# Designing a minibinder against a Thermoprotei glycerophosphodiester phosphodiesterase

A phenylalanine sits on a helix of the target, its aromatic ring in the company of alanines and lysines. Nearby lie a second helix bearing isoleucines and a loop with consecutive prolines. This is our site on glycerophosphodiester phosphodiesterase from Thermoprotei, and the binder is a helical protein of 65 residues.

Target sequence: MVSDVISFLSRKPFSIIGHRGAKGLGLDCENTLKGISYALNLGVDLVEVDVRLSKDKVPIILHDEDFGRVANVSLKPRDLLYDEIKLKIRIGGTEPVPSLREVLECVNGQSGLFIEIKEPEAVNPVLNVLKEYKYPEWVAIVSFHEEVLEKIAYMKPEIVTGLIYAKPPGKIIEAKKLKAKIVLPHFRLATAKAIAFAHKLKLKVVAWTVNKPEQIIKLAANKVDAIATDYPETALKTREKYKNKVKF

Starting binder: DELDDFFDEFGKFYGLSKDIVKKMKKMFKNLDDSNLADEIFDFLSKLDDEKKKLAIKMFQYALLL

Here is the predicted structure of the unmutated complex.
Amino acid sequence: MVSDVISFLSRKPFSIIGHRGAKGLGLDCENTLKGISYALNLGVDLVEVDVRLSKDKVPIILHDEDFGRVANVSLKPRDLLYDEIKLKIRIGGTEPVPSLREVLECVNGQSGLFIEIKEPEAVNPVLNVLKEYKYPEWVAIVSFHEEVLEKIAYMKPEIVTGLIYAKPPGKIIEAKKLKAKIVLPHFRLATAKAIAFAHKLKLKVVAWTVNKPEQIIKLAANKVDAIATDYPETALKTREKYKNKVKF
Amino acid sequence: DELDDFFDEFGKFYGLSKDIVKKMKKMFKNLDDSNLADEIFDFLSKLDDEKKKLAIKMFQYALLL
Repeated sequence: MVSDVISFLSRKPFSIIGHRGAKGLGLDCENTLKGISYALNLGVDLVEVDVRLSKDKVPIILHDEDFGRVANVSLKPRDLLYDEIKLKIRIGGTEPVPSLREVLECVNGQSGLFIEIKEPEAVNPVLNVLKEYKYPEWVAIVSFHEEVLEKIAYMKPEIVTGLIYAKPPGKIIEAKKLKAKIVLPHFRLATAKAIAFAHKLKLKVVAWTVNKPEQIIKLAANKVDAIATDYPETALKTREKYKNKVKF
Repeated sequence: DELDDFFDEFGKFYGLSKDIVKKMKKMFKNLDDSNLADEIFDFLSKLDDEKKKLAIKMFQYALLL
């Protein structure tokens, strides 16, 4: 019926994750229902979104600490009530800021969903939203912060987690100790040896952010499980080309 | 060769014993061994925290070579 998040990460030769939905299409498609819907309609295997908290602790979707870049408003979500954000802030001039609840309703098991938590204080509000949806199996929580993974492993160990890292030498062993099922290296750290080792530890490997077809092809040759990309249409076309080339 | 040099130089620089370096190098050369996960965690569990952190760092840097 509805696949779990690990199943969505198991597409051959690799899975494709729409980064912030479809960030490369423009501001109105970055962490918006418009960008998420576009990526879903293309047939991506997963989407990824970034979570922050409003003043009243509602999980909303935003990458930056403020709305300056995406909405030309120098205000922070922590200084605004959710209702104010919804009424006043327009991403790319047109799109409302989604809540996490709205993202869950939009995705609704059609793809996997990565929820990136940037700070430990958002763990409980995010878990409360997930509880309302009976902890959907198509969701994983990912973070740079080991403390986020530790809290989830303690509070709700059934939730799939992933550890994100960008600095050598990476954190594959640390992720296994933290009970993660996923490691998310910057693509430069996703060597064939690193991927093979992660697989021996029964971890999925998601490289980010991979936008160029030649980089996608290299990661496929290294046997990566998935890529996160700003350009899901380009990635889907590149995967099709790769499949046809391997057959020859 | 570059791999052997890396392990040996890392061990020398950080003061890891030759036994630790040789064991980690052997495990690295057998990355496709089905018992690798059990072997590496069993070995690491026998090290004090300082040596454990260095051995993990050495192994994971080698994955980037």

Every structure and every effect on binding described here comes from computational prediction, and none is measured.

The site's phenylalanine is target Phe197, which binder Leu31, Leu36, Ile40, Phe59 and Leu63 surround at the start. Each step alters the current lead, the best design so far, and is compared with it. Substitutions are always in the binder.

## Step 1: p.Phe6His

Binder Phe6, in helix 1, has no lasting contact with the target. With histidine there, predicted affinity is higher, and the variant becomes the current lead.

His6 also stays off the target, while binder Lys57 now rests against target Pro169. Any benefit is presumably indirect, perhaps a shift in how the helices settle together.

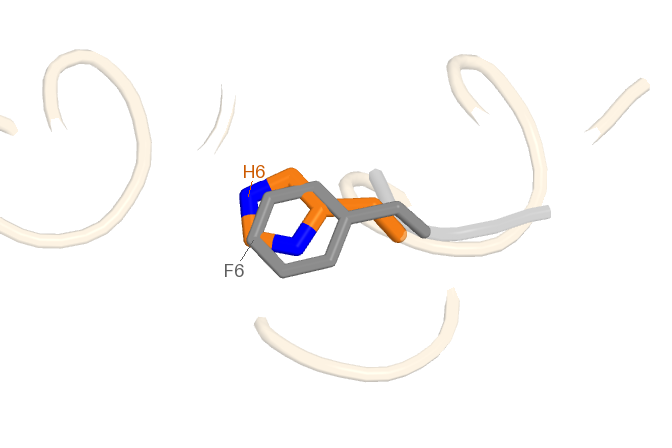
Close-up of p.Phe6His, with the old side chain gray and the new one orange; target residues, blue in these close-ups, are too distant to appear. Dashes in these pictures mark polar contacts in a single prediction; the description keeps to bonds found in a majority of the models.

## Step 2: p.Phe13Glu

Phe13 is another helix 1 residue that does not engage the target. The glutamate variant scores level with the current lead and is not kept.

Glu13 finds no partner, and binder Lys57 leaves target Pro169. That contact alone therefore seems a weak explanation for step 1.

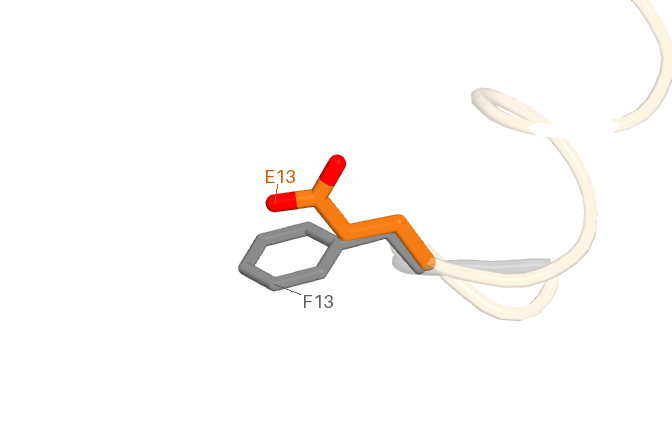
Close-up of p.Phe13Glu, with no target residue near enough to draw.

## Step 3: p.Leu44Phe, p.Tyr61Asn and p.Ala62Pro

In the current lead, Leu44 of helix 3 touches target Ile173. On helix 4, Tyr61 lies against target Pro168 and Pro169, and Ala62 grazes target Lys193. The modelled interface deteriorates sharply, and the set is dropped.

The variant cannot be placed reliably. Proline tends to break helices, and asparagine lacks a ring to lay against the target's prolines, but the effects of these substitutions cannot be separated.

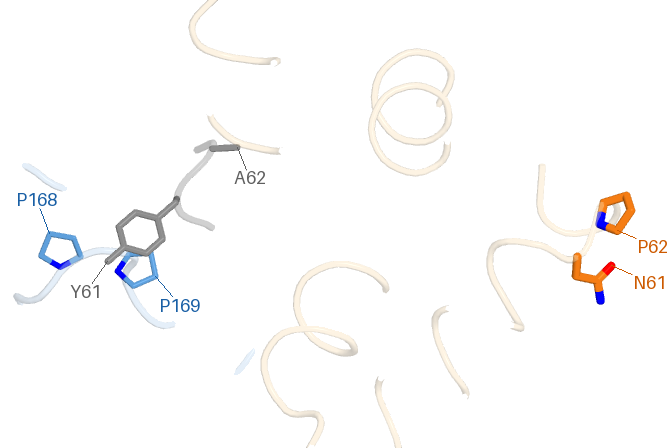
p.Tyr61Asn and p.Ala62Pro laid onto the earlier design's pose, beside target Pro168 and Pro169.

## Step 4: p.Phe59Ala, p.Gln60Met and p.Ala62Leu

Binder Phe59 meets target Phe197, and Ala62 skims target Lys193. Binder Gln60 lies against target Pro169 and Ile173 and hydrogen-bonds to Glu174 and the backbone of Gly170, Ile172 and Ile173. This variant is a much poorer predicted binder and is discarded.

No dependable pose emerges. Methionine cannot reproduce an amide's hydrogen bonds, and alanine removes an aromatic surface. Either could matter, as could the added bulk at position 62.

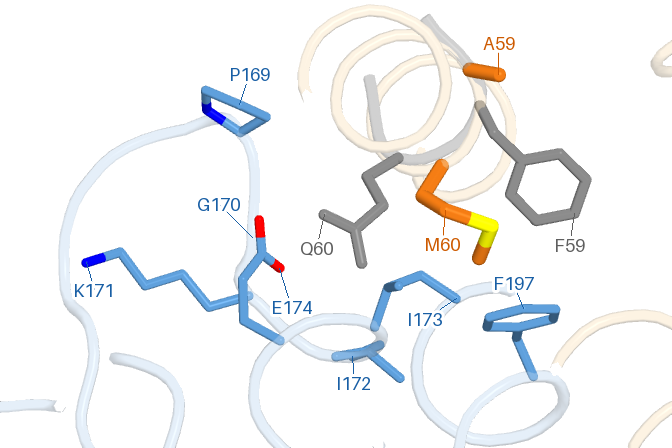
p.Gln60Met and p.Phe59Ala with target Pro169 through Glu174 and Phe197.

## Step 5: p.Phe41Trp

Phe41, on binder helix 3, nestles among target Ile173, Lys176, Lys177 and Leu201. Predicted affinity decreases steeply with tryptophan, so Phe41 stays.

Trp41 retains only Ile173. The nonpolar stems of lysines can help wall a hydrophobic niche, and the larger indole probably does not fit this one.

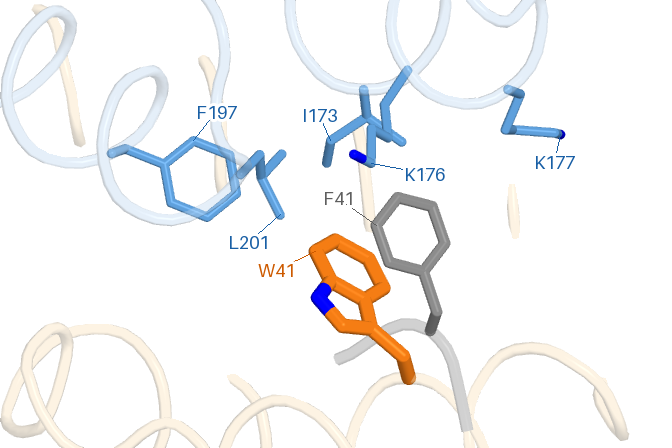
p.Phe41Trp with target Ile173, Lys176, Lys177, Phe197 and Leu201.

## Step 6: p.Leu44Val

Binder Leu44 leans on target Ile173. The valine variant scores far below the current lead and is set aside.

Val44 no longer holds on to the target. Valine is shorter and less suited to helices, so lost reach or poorer local packing may be responsible.

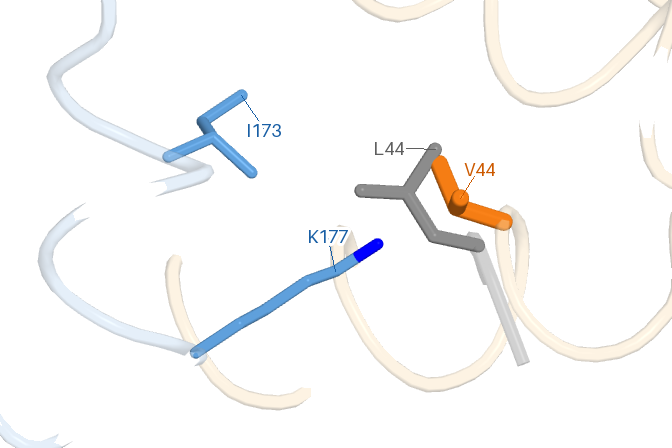
p.Leu44Val near target Ile173 and Lys177.

## Step 7: p.Phe41Tyr

This substitution adds a hydroxyl to the binder ring that sits among target Ile173, Lys176, Lys177 and Leu201. Predicted affinity is much lower, and the current lead stands.

Tyr41 keeps none of those contacts consistently. As with tryptophan, the niche seems unable to accept a larger ring carrying a polar group.

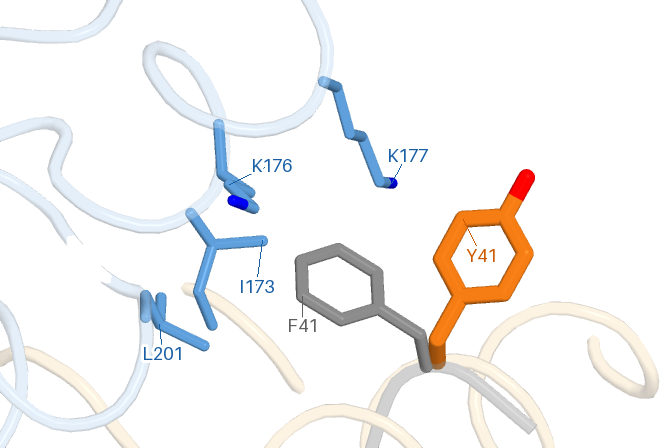
p.Phe41Tyr with target Ile173, Lys176, Lys177 and Leu201.

## Step 8: p.Leu31Val, p.Asp32Phe and p.Ser34Asn

On binder helix 2, Leu31 touches target Phe197, and Asp32 makes a backbone hydrogen bond with target Lys200. Ser34, in the following loop, only brushes Lys200. Predicted affinity is essentially unchanged, and the variant is not adopted.

Val31 touches Phe197 and Lys200 and takes over the backbone bond. Phe32 spreads across target Lys193, Ala196 and Phe197, while Asn34 is disengaged. Binder Phe28 loses Lys193 and Leu36 loses Phe197, so gains and losses may cancel.

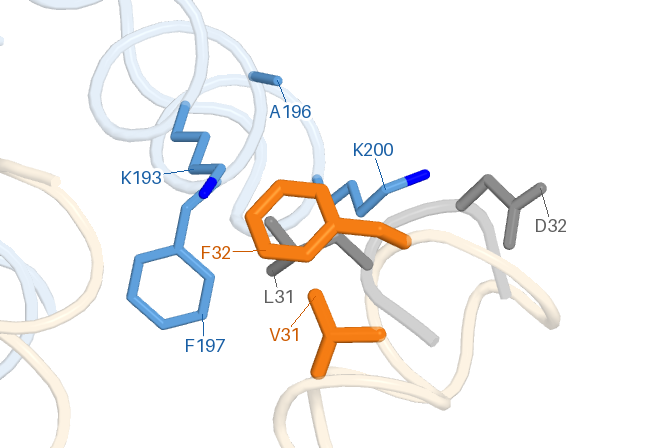
p.Asp32Phe and p.Leu31Val with target Lys193, Ala196, Phe197 and Lys200.

## Step 9: p.Leu36Gln

From the loop between binder helices 2 and 3, Leu36 reaches target Phe197. Glutamine makes a poorer predicted binder, so leucine remains.

Gln36 falls out of contact, and the backbone bond from binder Asp32 to target Lys200 disappears. A polar amide is likely a poor neighbor for the ring and may also unsettle the loop.

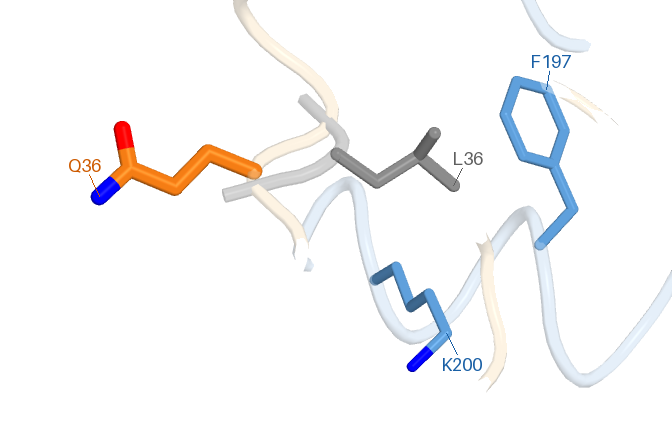
p.Leu36Gln near target Phe197 and Lys200.

## Step 10: p.Leu63Gly

Leu63, near the end of binder helix 4, fits against target Lys193, Ala194 and Phe197 and forms a backbone hydrogen bond with Thr191. With glycine the modelled interface deteriorates severely, and the substitution is rejected.

The binder's position becomes uncertain. Removing the side chain probably empties a hydrophobic recess, and glycine's flexibility may loosen the helix end.

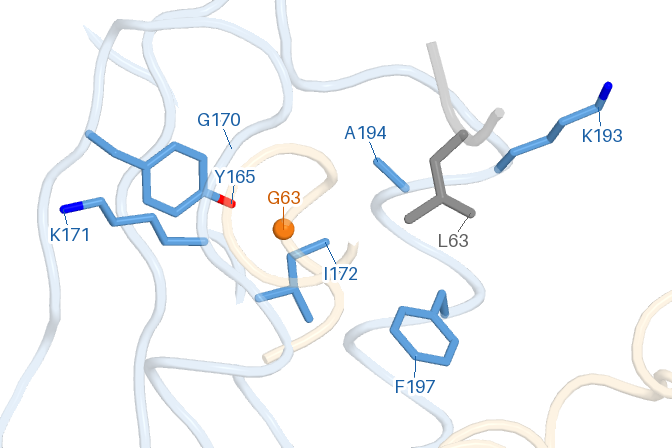
p.Leu63Gly laid onto the earlier design's pose, with target Tyr165, Gly170, Lys171, Ile172, Lys193, Ala194 and Phe197.

## Step 11: p.Leu36Thr, p.Phe41Pro and p.Leu63Asp

Binder Leu36 and Leu63 both border target Phe197, and Phe41 fills the niche between target Ile173 and Leu201. The combination scores far below the current lead and goes no further.

There is no trustworthy pose to inspect. Proline in a helix and a charge in a nonpolar recess are both plausible liabilities, though neither is isolated here.

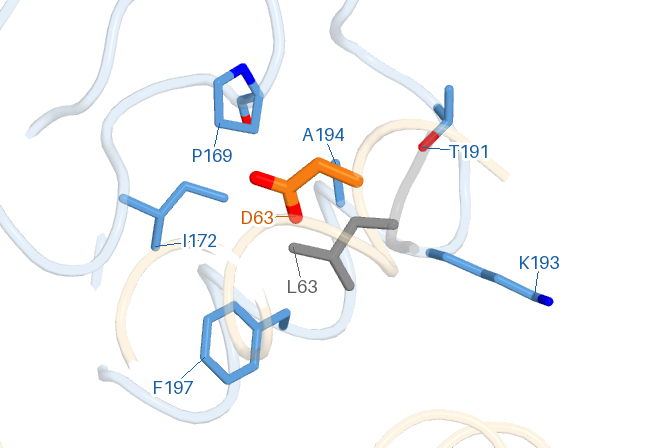
p.Leu63Asp with target Pro169, Ile172, Thr191, Lys193, Ala194 and Phe197.

## Step 12: p.Phe41Val

A small branched side chain now replaces the binder ring among target Ile173, Lys176, Lys177 and Leu201. Predicted affinity falls a long way, and Phe41 is retained.

Val41 touches Ile173 and Leu201 but misses the lysines. At target Phe197, binder Met27 and Ala37 replace Leu31, Leu36 and Ile40, suggesting that the binder shifts. Since both larger and smaller residues fare badly, position 41 appears to need a close match of shape.

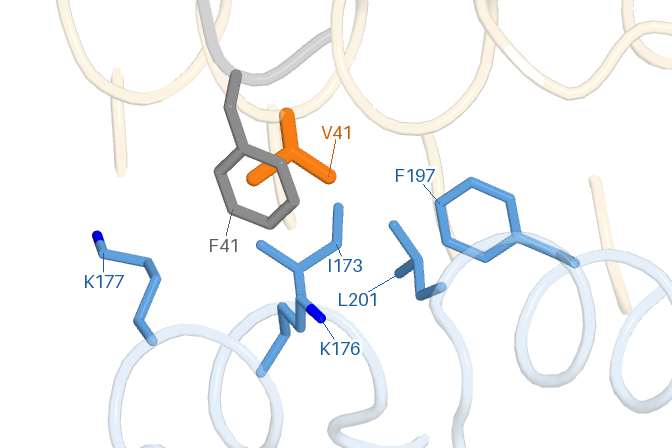
p.Phe41Val with target Ile173, Lys176, Lys177, Phe197 and Leu201.

## Step 13: p.Leu31Val, p.Asp32Phe and p.Asn35Asp

Binder Leu31 contacts target Phe197, Asp32 has its backbone bond to target Lys200, and loop residue Asn35 has no regular partner. The modelled interface improves, and all three substitutions enter the current lead.

Val31 keeps Phe197, Phe32 covers target Lys193, Ala196 and Phe197, and Asp35 stays unengaged. Binder Phe28 and Leu36 lose their contacts as in step 8, but now Ser34 makes a backbone hydrogen bond to Lys200.

The two variants differ only at positions 34 and 35. Keeping serine, adding a negative charge near a lysine-rich surface, or both may explain the difference. The contribution of Phe32 alone is unknown.

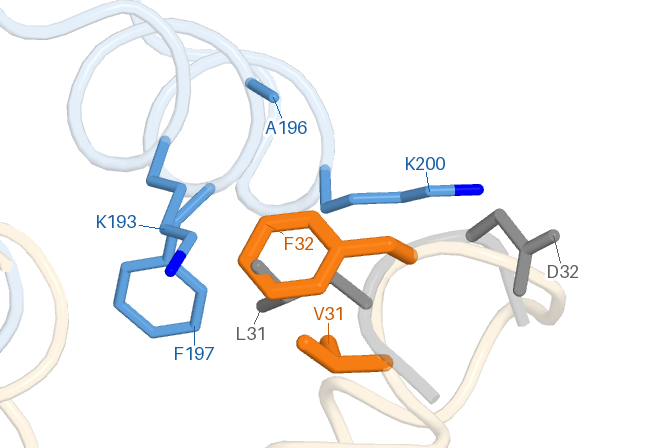
p.Asp32Phe and p.Leu31Val beside target Lys193, Ala196, Phe197 and Lys200.

## Step 14: p.Phe59Ile

Binder Phe59 sits against the ring of target Phe197. Isoleucine gives a far poorer predicted binder and is not carried forward.

Ile59 touches target Ile173 instead. Hydrophobicity alone seems insufficient here, and the reach and flat face of a ring probably matter.

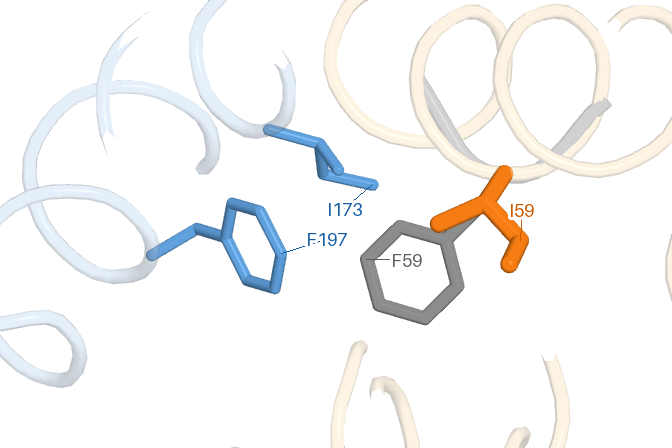
p.Phe59Ile with target Ile173 and Phe197.

## Step 15: p.Gln60Lys

Binder Gln60 lies along target Pro169, Lys171 and Ile173, hydrogen-bonding to Glu174 and the backbone of Gly170, Ile172 and Ile173. With lysine, predicted affinity is far lower, so glutamine stays.

The complex has no reliable arrangement. Lysine might pair with Glu174, but it cannot accept hydrogen bonds from the backbone NH groups exposed at the start of a helix. An amide both accepts and donates, which lysine and the methionine of step 4 cannot do.

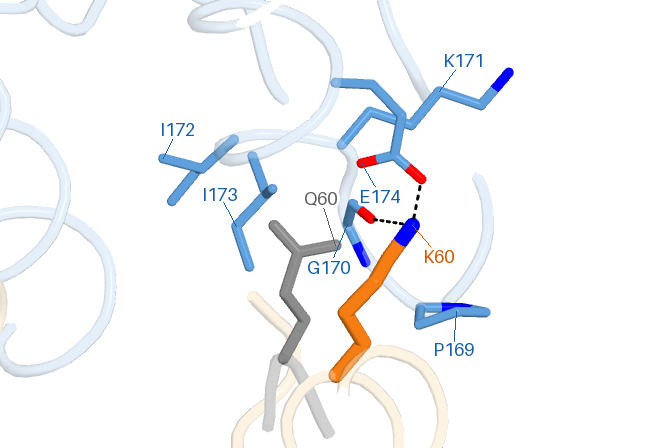
p.Gln60Lys with target Pro169 through Glu174.

## Step 16: p.Ala37Val

Ala37, on binder helix 3, makes only glancing contact with target Lys200 and Leu201. Predicted affinity increases with valine, and this variant becomes the current lead.

Val37 settles against both residues, probably filling space that alanine leaves open. Binder Leu44 also regains target Ile173, while Ile40 loses target Phe197.

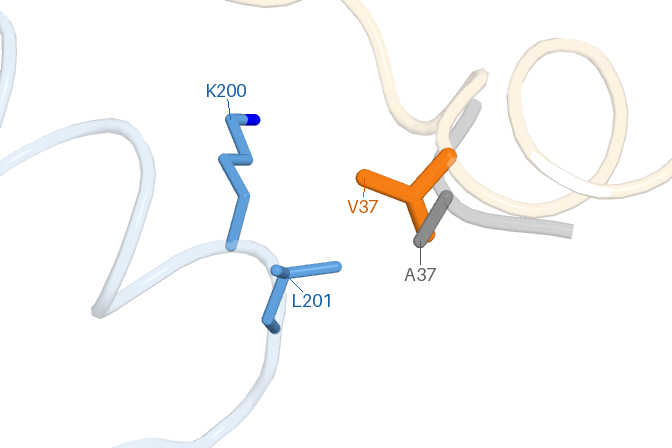
p.Ala37Val with target Lys200 and Leu201.

## Step 17: p.Ser34Asn, p.Phe59Asn and p.Ala62Tyr

Binder Ser34 has the backbone bond to target Lys200, Phe59 adjoins target Phe197, and Ala62 just reaches target Lys193. The variant scores far below the current lead and is abandoned.

Its placement is unresolved. Losing the ring at position 59 fits steps 4 and 14, but the other substitutions may contribute.

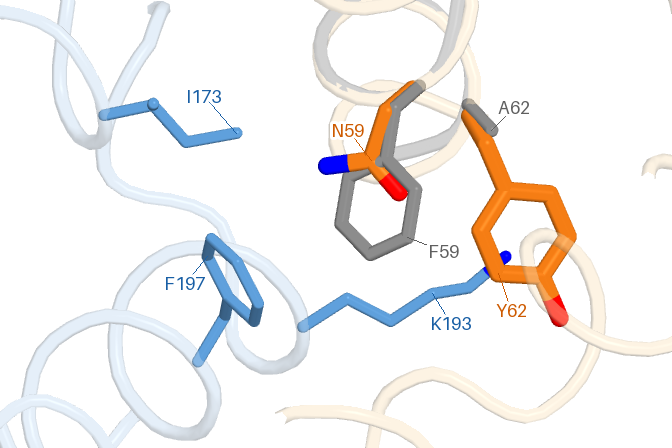
p.Phe59Asn and p.Ala62Tyr with target Ile173, Lys193 and Phe197.

## Step 18: p.Tyr14His

Tyr14, on binder helix 1, has no persistent target contact. Histidine leaves predicted affinity about the same, and the current lead is kept.

His14 also remains clear of the target, consistent with a position that has little bearing on the interface.

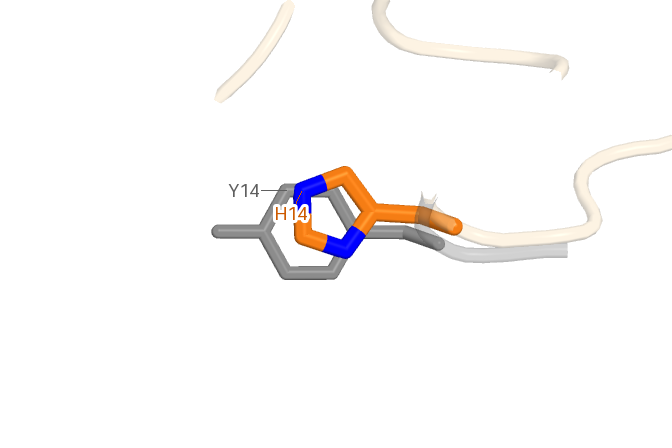
Close-up of p.Tyr14His, with no target residue near enough to draw.

## The final design

The best design comes from step 16 and carries p.Phe6His, p.Leu31Val, p.Asp32Phe, p.Asn35Asp and p.Ala37Val. It is a far better predicted binder than the start, with a confidently modelled interface.

Final binder: DELDDHFDEFGKFYGLSKDIVKKMKKMFKNVFDSDLVDEIFDFLSKLDDEKKKLAIKMFQYALLL

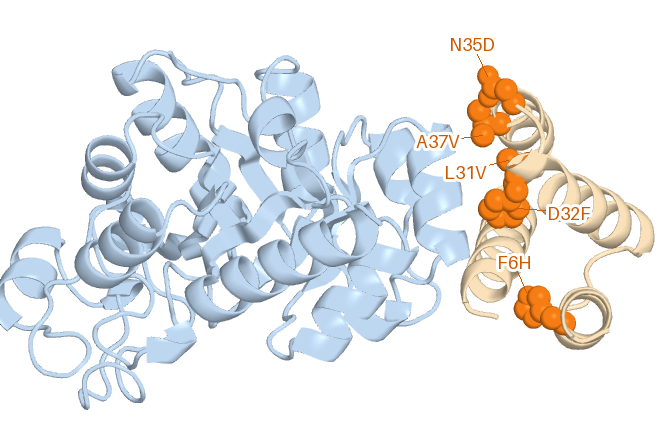
The final complex, with the target pale blue, the binder pale orange and the side chains that differ from the start as orange spheres.

## What this target wants

The predictions favor a nonpolar collar around target Phe197, with an aromatic ring at binder position 59 and leucine at 63. Val31 and Phe32 complete it, though their support comes only as part of a set with Asp35. Beside it, valine at binder position 37 suits target Lys200 and Leu201.

Around target Ile173, the models prefer phenylalanine at binder position 41 and leucine at 44. Glutamine at 60 supplies the hydrogen bonds where the target's loop enters its helix. Binder Tyr61 and Leu64 cover the target's prolines, although neither is varied alone. Binder Lys52 remains near target Lys177, a possible repulsion that is untested.

The predictions argue against resizing Phe41, shortening Leu44, stripping Leu63, losing the ring at 59 or the amide at 60, and making Leu36 polar. They favor preserving these close fits while adding modest nonpolar bulk where, as at position 37, a small side chain falls just short of the target.